# Fitting a helical minibinder to a YmaF family protein

The target, a YmaF family protein from Paenibacillus, presents strands and loops that mix aromatic rings with arginines. A binder must cover greasy surface without leaving charges and hydroxyl groups stranded. Every verdict on binding here, like every structure, is computed rather than measured.

Target sequence: MFATNCQAHAHAFYGSTSINLGHRHNVRFFTYPVNGGPSDCHFHRFQGITYTQDQHFHRFNGYTGPPVYLPDGSHFHWVDDVVDDEPFEFRGQYYITVTGIPRHRHSFQGRTGPPLGYEPPSW

Starting binder: RRLEEIIKKYLRKLKKIVKKLSPETRRAYYAMFKELVEDMDDDPEELEMYLEFFLEMVEDQANQ

Here is the predicted structure of the unmutated complex.
Amino acid sequence: MFATNCQAHAHAFYGSTSINLGHRHNVRFFTYPVNGGPSDCHFHRFQGITYTQDQHFHRFNGYTGPPVYLPDGSHFHWVDDVVDDEPFEFRGQYYITVTGIPRHRHSFQGRTGPPLGYEPPSW
Amino acid sequence: RRLEEIIKKYLRKLKKIVKKLSPETRRAYYAMFKELVEDMDDDPEELEMYLEFFLEMVEDQANQ
């Protein structure tokens, strides 16, 4: 097998959740980097928070699907997951549960962007 | 001005954490840092919150 599967990379994801209780949240995260290439099966862990909507946000964590290879030698991963059902708000440097909002879930799905980290850092 | 201070603060913190990681993984985290900063350069307060979360992610990997 080629050494290309030794290159560490990550992916960005941008999307939004399903609508529940009359709202949705925008979602942005980066996966954790892993070594992987176009010819091996690899997965990325991810975790994050949604954007705030209706005065709360949710946490999430999970794993991507396997790589989906493209003809140009690049790849992406499918994401299909559900946020944690607890609504939070920031209070300075920490966050707390919003007790006035019922626990509820949103799903999110889509594809990641292309690999990040194969290029040298720029000045 | 505030953005530059945030970038300098968090880049310094990132450099300390990534020393424990392979050069390839380090490059990936620098690329992610750059993209995050470029995406949120209009909102320094929000950027700072996401950078704190980003460093937690990097530190989690560095401590395994």

A script chooses each round's edits and applies them to the current lead, initially this 64-residue binder. It has no reliably predicted position on the target, so its contacts are unknown.

## The binder's second and third helices

Round 1: what happens with E24F and A31T in helix 2, and Y50W in helix 3?

Result: the edits are predicted to be neutral and are dropped. Even with added aromatic surface, the binder's placement stays uncertain.

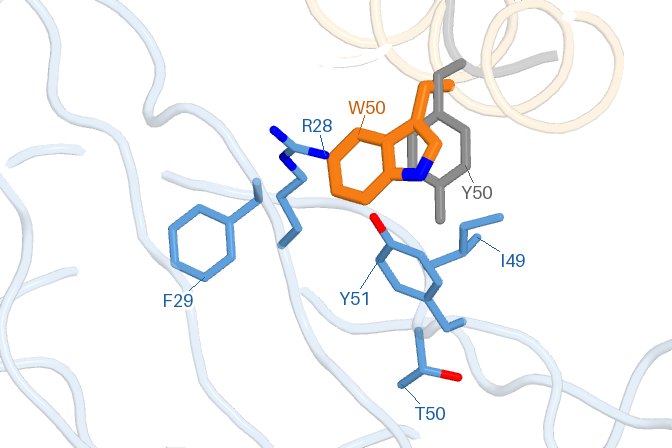
Y50W near target Arg28, Ile49 and Tyr51, with the old side chain gray, the new one orange and target residues blue. The close-ups each come from a single predicted structure, whose polar contacts are dashed; a bond that most other predictions lack is treated as absent in the text.

Round 2: how do R27S, A31Y and E35L, which remove charges from helix 2, fare?

Result: predicted binding hardly moves. No dependable pose emerges, and the lead stays.

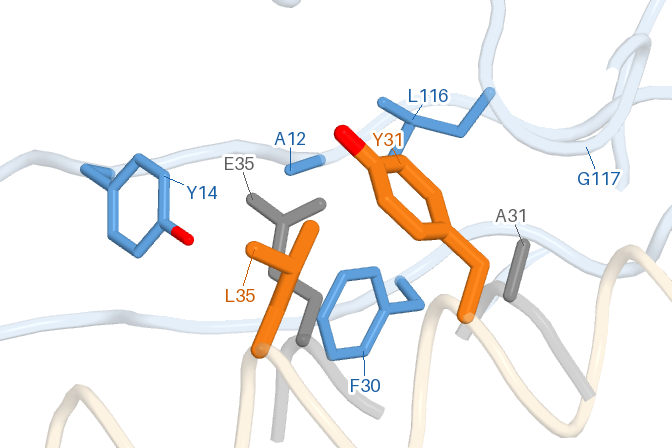
E35L and A31Y near target Tyr14, Phe30 and Leu116.

Round 3: what follows from L36I in helix 2, with the charge reversal D60R and Q61M in helix 3?

Result: the set is predicted to weaken binding and is discarded. Without a trustworthy pose, the cause is unclear.

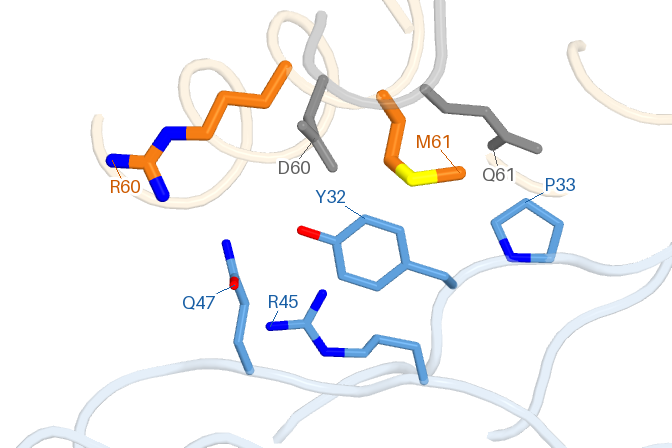
Q61M and D60R near target Tyr32, Pro33 and Arg45.

Round 4: what do a ring and an acid in helix 2, R27Y and M40E, do?

Result: the prediction is level and the pose unresolved, so neither is kept.

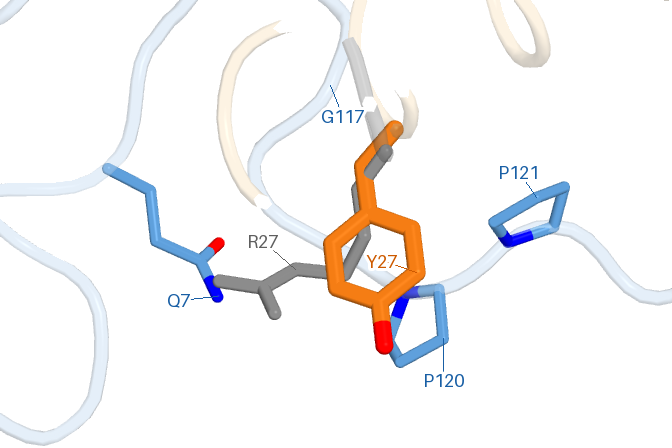
R27Y near target Gln7, Gly117 and Pro120.

Round 5: how does the binder respond to D39Q in helix 2, plus F53K and D60E in helix 3?

Result: it comes out behind in the prediction, and the lead stands. Trading a ring for lysine may remove useful hydrophobic surface, but no reliable contacts confirm that.

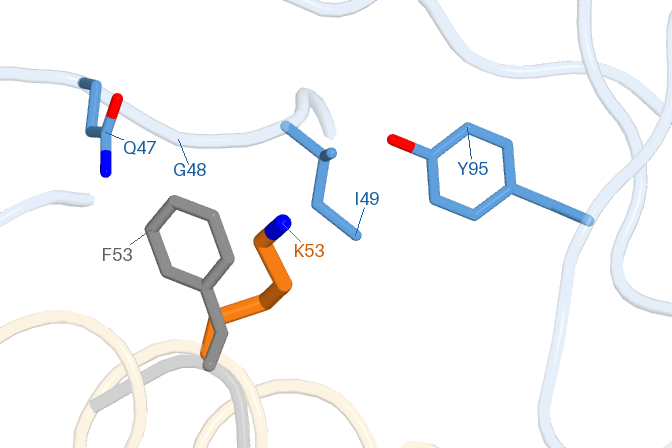
F53K near target Gln47, Ile49 and Tyr95.

Round 6: what about M40D in helix 2 and E46Y in helix 3?

Result: the pair is predicted to be neutral and is set aside. Where the binder sits remains uncertain.

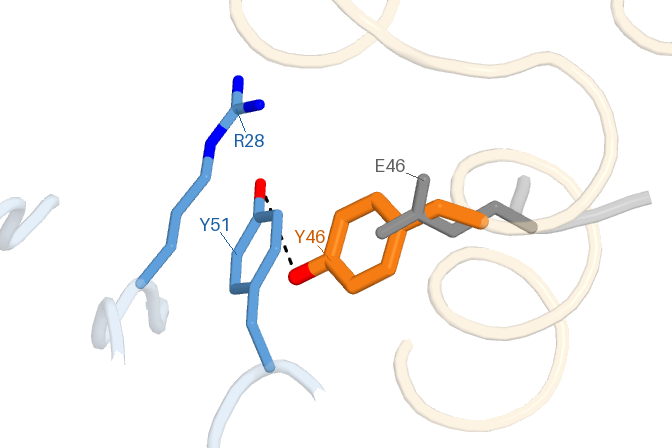
E46Y near target Arg28 and Tyr51.

Round 7: what comes of E35Q, neutralizing an acid in helix 2, and Y50H, shrinking a ring in helix 3?

Result: they are predicted to strengthen binding greatly, and this becomes the current lead. A defined pose appears. Binder Gln35 hydrogen-bonds to target Tyr14 and rests against Phe30, while binder His50 lies on target Ile49 and Tyr51. Both can meet aromatic surface without burying a full charge, which may help, though neither is tested alone.

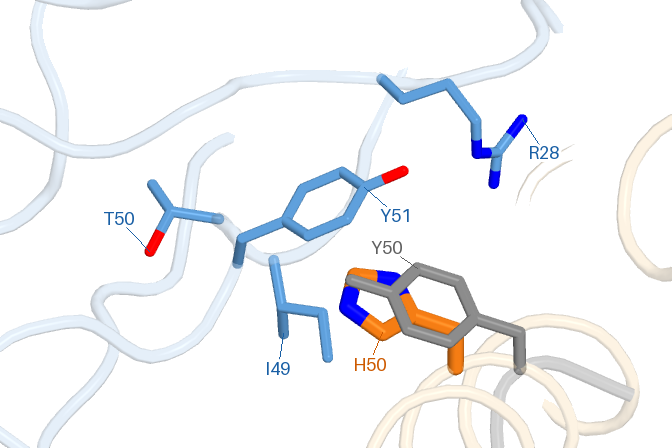
Y50H near target Arg28, Ile49 and Tyr51.

## Around the target's Phe90 and Tyr51

Round 8: what do L3S, E24R and E52F do? Binder Leu3, in helix 1, has no lasting target contact. Glu24 grazes target Gln7, Ala8 and Gly117, and Glu52 lies against target Phe90.

Result: the trio comes out ahead in the prediction and is carried forward. Binder Ser3 stays off the interface, Arg24 leans on target Gln7, and Phe52 covers target Phe90 and Gln93. Binder Met40 also reaches target Arg28. A ring plausibly suits Phe90 better than an acid does, but the credit is shared.

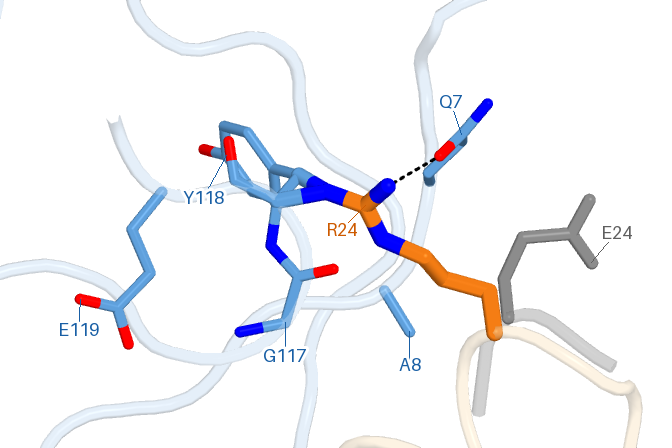
E24R near target Gln7, Ala8 and Gly117.

Round 9: how do E46L, H50Y and D60F fare in helix 3? Binder Glu46 touches target Tyr51 and hydrogen-bonds to Thr52, His50 contacts target Ile49 and Tyr51, and Asp60 hydrogen-bonds to target Tyr32 and pairs with Arg45.

Result: predicted binding is about unchanged, so the lead holds. Binder Leu46 and Phe60 offer only packing, while Tyr50 adds target Arg28 and a hydrogen bond to the Ile49 backbone. Gains may offset losses. Evidently this pose does not require histidine at binder position 50.

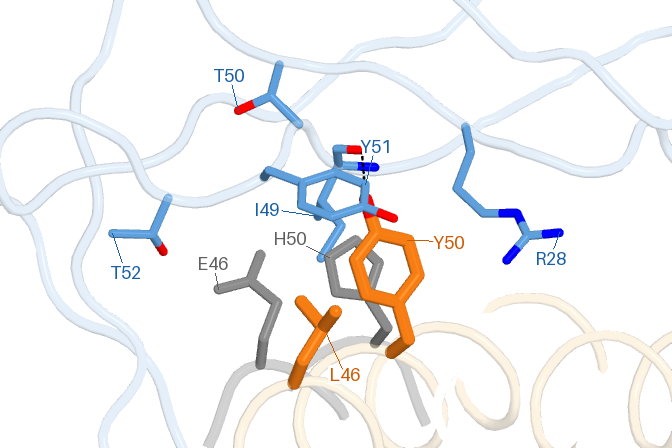
H50Y and E46L near target Ile49, Tyr51 and Thr52.

Round 10: what happens with E46F and E48L? Binder Glu46 engages target Tyr51 and Thr52, while Glu48 only brushes target Phe90 and Gly92.

Result: the pair is predicted to be deleterious and is dropped. Binder Phe46 keeps target Tyr51 and Leu48 settles on Phe90, but the Thr52 hydrogen bonds vanish. Round 9 tolerates that same loss, so the ring's bulk may matter more.

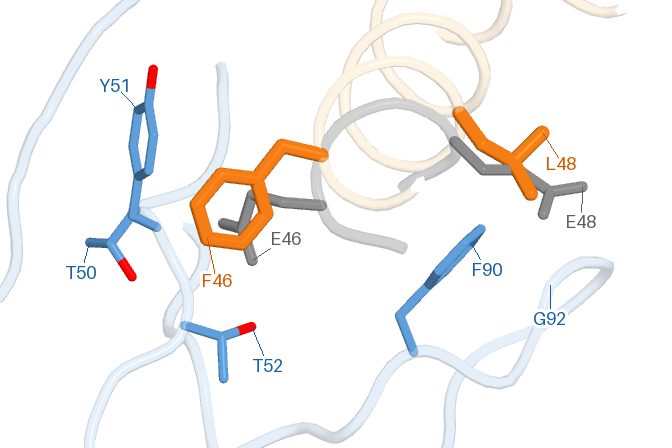
E46F and E48L near target Tyr51, Thr52 and Phe90.

Round 11: what is the effect of M49R and F52V? In helix 3, Met49 nestles among target Ile49, Phe57 and Phe90, and Phe52 covers target Phe90 and Gln93.

Result: a large drop in predicted binding leaves the lead in place. Binder Arg49 hydrogen-bonds to target Thr52 and retains Phe90, but loses Ile49 and Phe57. Binder Val52 scarcely reaches target Gln93. Together, the charge and the shorter side chain probably leave this hydrophobic patch poorly covered.

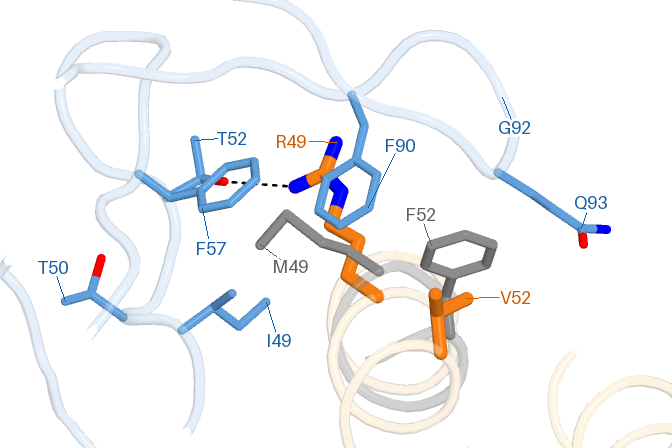
M49R and F52V near target Ile49, Phe57 and Phe90.

Round 12: what do A28N and E46M bring? Binder Ala28, in helix 2, just skims target Gly117, and Glu46 engages target Tyr51 and Thr52.

Result: the prediction shows no real change, and neither is adopted. Binder Asn28 hydrogen-bonds to the target's Ala8 backbone and meets His9 and Pro33. Binder Met46 keeps only target Tyr51, again suggesting that the Thr52 hydrogen bonds are negotiable.

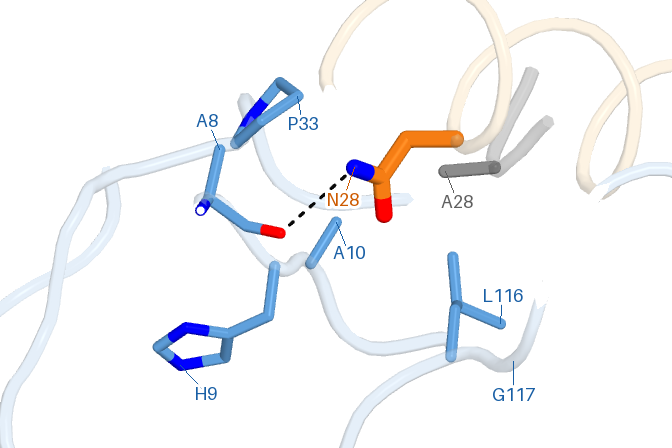
A28N near target Ala8, His9 and Pro33.

Round 13: how does E48L do alongside K9V? Binder Lys9, in helix 1, grazes target Gln93, and Glu48 brushes target Phe90 and Gly92.

Result: the edits are predicted to be neutral and are left behind. Binder Val9 makes no consistent contact, and Leu48 again meets target Phe90. That points toward E46F as the liability in round 10, without proving it.

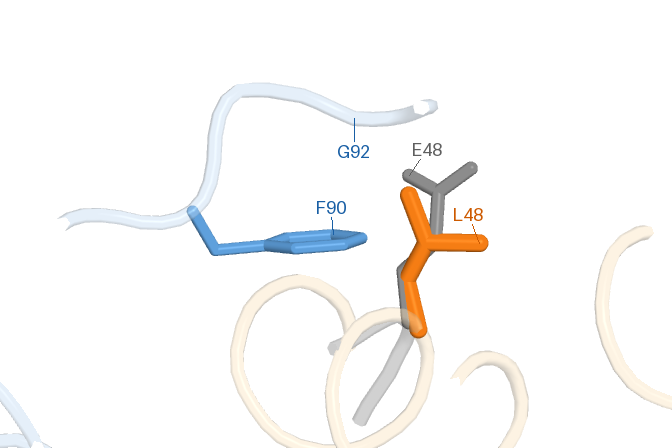
E48L near target Phe90 and Gly92.

## Helix 2, from the target's Gln7 loop to Arg28

Round 14: what follows from R24W, D39L and M40Y? Binder Arg24 leans on target Gln7, Asp39 hydrogen-bonds to target Tyr14 and forms a salt bridge with Arg28, and Met40 touches target Arg28 and Tyr51.

Result: they are predicted to weaken binding sharply and are discarded. Binder Trp24 gains a hydrogen bond to the target's Cys6 backbone, and Tyr40 gains one to target Tyr51. However, Leu39 merely touches target Tyr14, neither it nor Tyr40 reaches target Arg28, and binder Phe54 and Met57 leave target Phe30. These combined losses probably outweigh the gains.

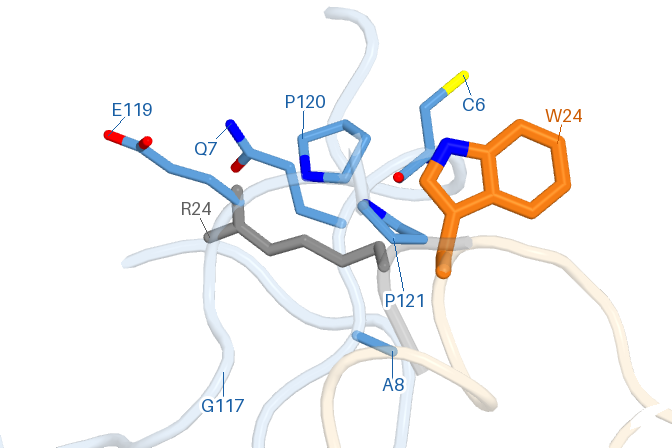
R24W near target Cys6, Gln7 and Ala8.

Round 15: what about R24L and Y29F? Binder Arg24 contacts target Gln7, and Tyr29 sits on target Pro33.

Result: the variant ties in the prediction, so the lead stays. Binder Leu24 only skims target Gly117, while Phe29 keeps Pro33. Neither the arginine nor the hydroxyl seems essential.

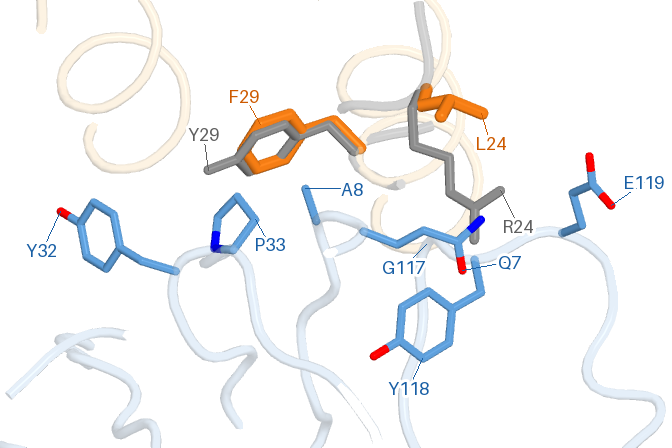
R24L and Y29F near target Gln7, Pro33 and Gly117.

Round 16: how do Q35L and M40Q fare? Binder Gln35 hydrogen-bonds to target Tyr14 and rests on Phe30, and Met40 touches target Arg28 and Tyr51.

Result: they are predicted to be neutral and are not kept. Binder Leu35 retains target Phe30, while Gln40 drifts out of contact. Binder Asp39 swaps its salt bridge with target Arg28 for a backbone hydrogen bond. Losing that bridge is therefore unlikely to explain round 14 by itself.

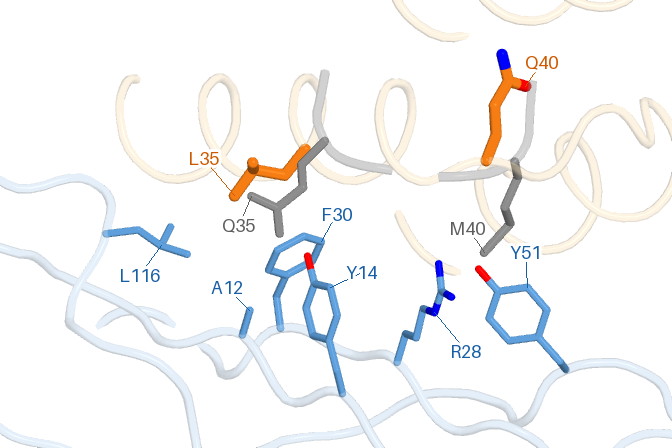
Q35L and M40Q near target Tyr14, Arg28 and Phe30.

Round 17: what do A28I and D39E do? Binder Ala28 skims target Gly117, and Asp39 engages target Tyr14 and Arg28.

Result: the pair is predicted to be beneficial and takes the lead. Binder Ile28 spans target Ala8, Pro33 and Gly117, and Glu39 preserves the Tyr14 hydrogen bond and Arg28 salt bridge. Binder Arg24 adds a hydrogen bond to the target's Ala8 backbone. Better filling between the loops is a plausible reason, though the edits are not separated.

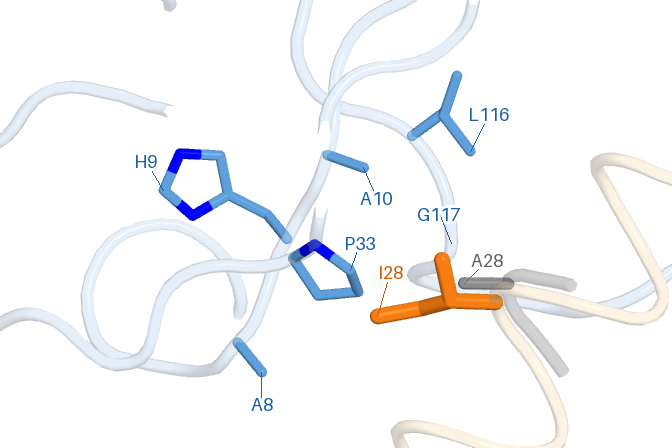
A28I near target Ala8, Pro33 and Gly117.

## The whole interface

The best design carries L3S, E24R, A28I, E35Q, D39E, Y50H and E52F. It comes out far ahead of the start in the prediction, with a confidently modelled interface.

Final binder: RRSEEIIKKYLRKLKKIVKKLSPRTRRIYYAMFKQLVEEMDDDPEELEMHLFFFLEMVEDQANQ

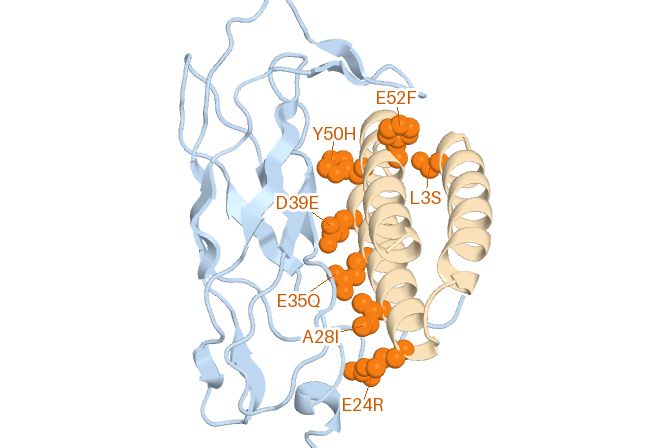
The final complex, with the target pale blue, the binder pale orange and side chains that differ from the start as orange spheres.

The predictions favor sizeable hydrophobic side chains at binder positions 49, 52 and 53, covering target Ile49, Phe57, Phe90 and Tyr95. They favor an uncharged residue at 35 against target Phe30, histidine or tyrosine at 50 against Ile49 and Tyr51, and a branched hydrophobe at 28 between the target's loops.

Acids face the target's arginines in the final model: binder Glu39 meets Arg28, Glu56 meets Arg59, and Asp60 meets Arg45. The Arg28 and Arg45 bridges can each be lost in otherwise compensated or tolerant designs, and binder position 24 also accepts leucine.

Because edits come in groups, the warnings apply to combinations. The predictions most strongly disfavor a charge at binder position 49 with a small residue at 52, and leucine at 39 with bulky rings at 24 and 40. More tentatively, they disfavor phenylalanine at 46.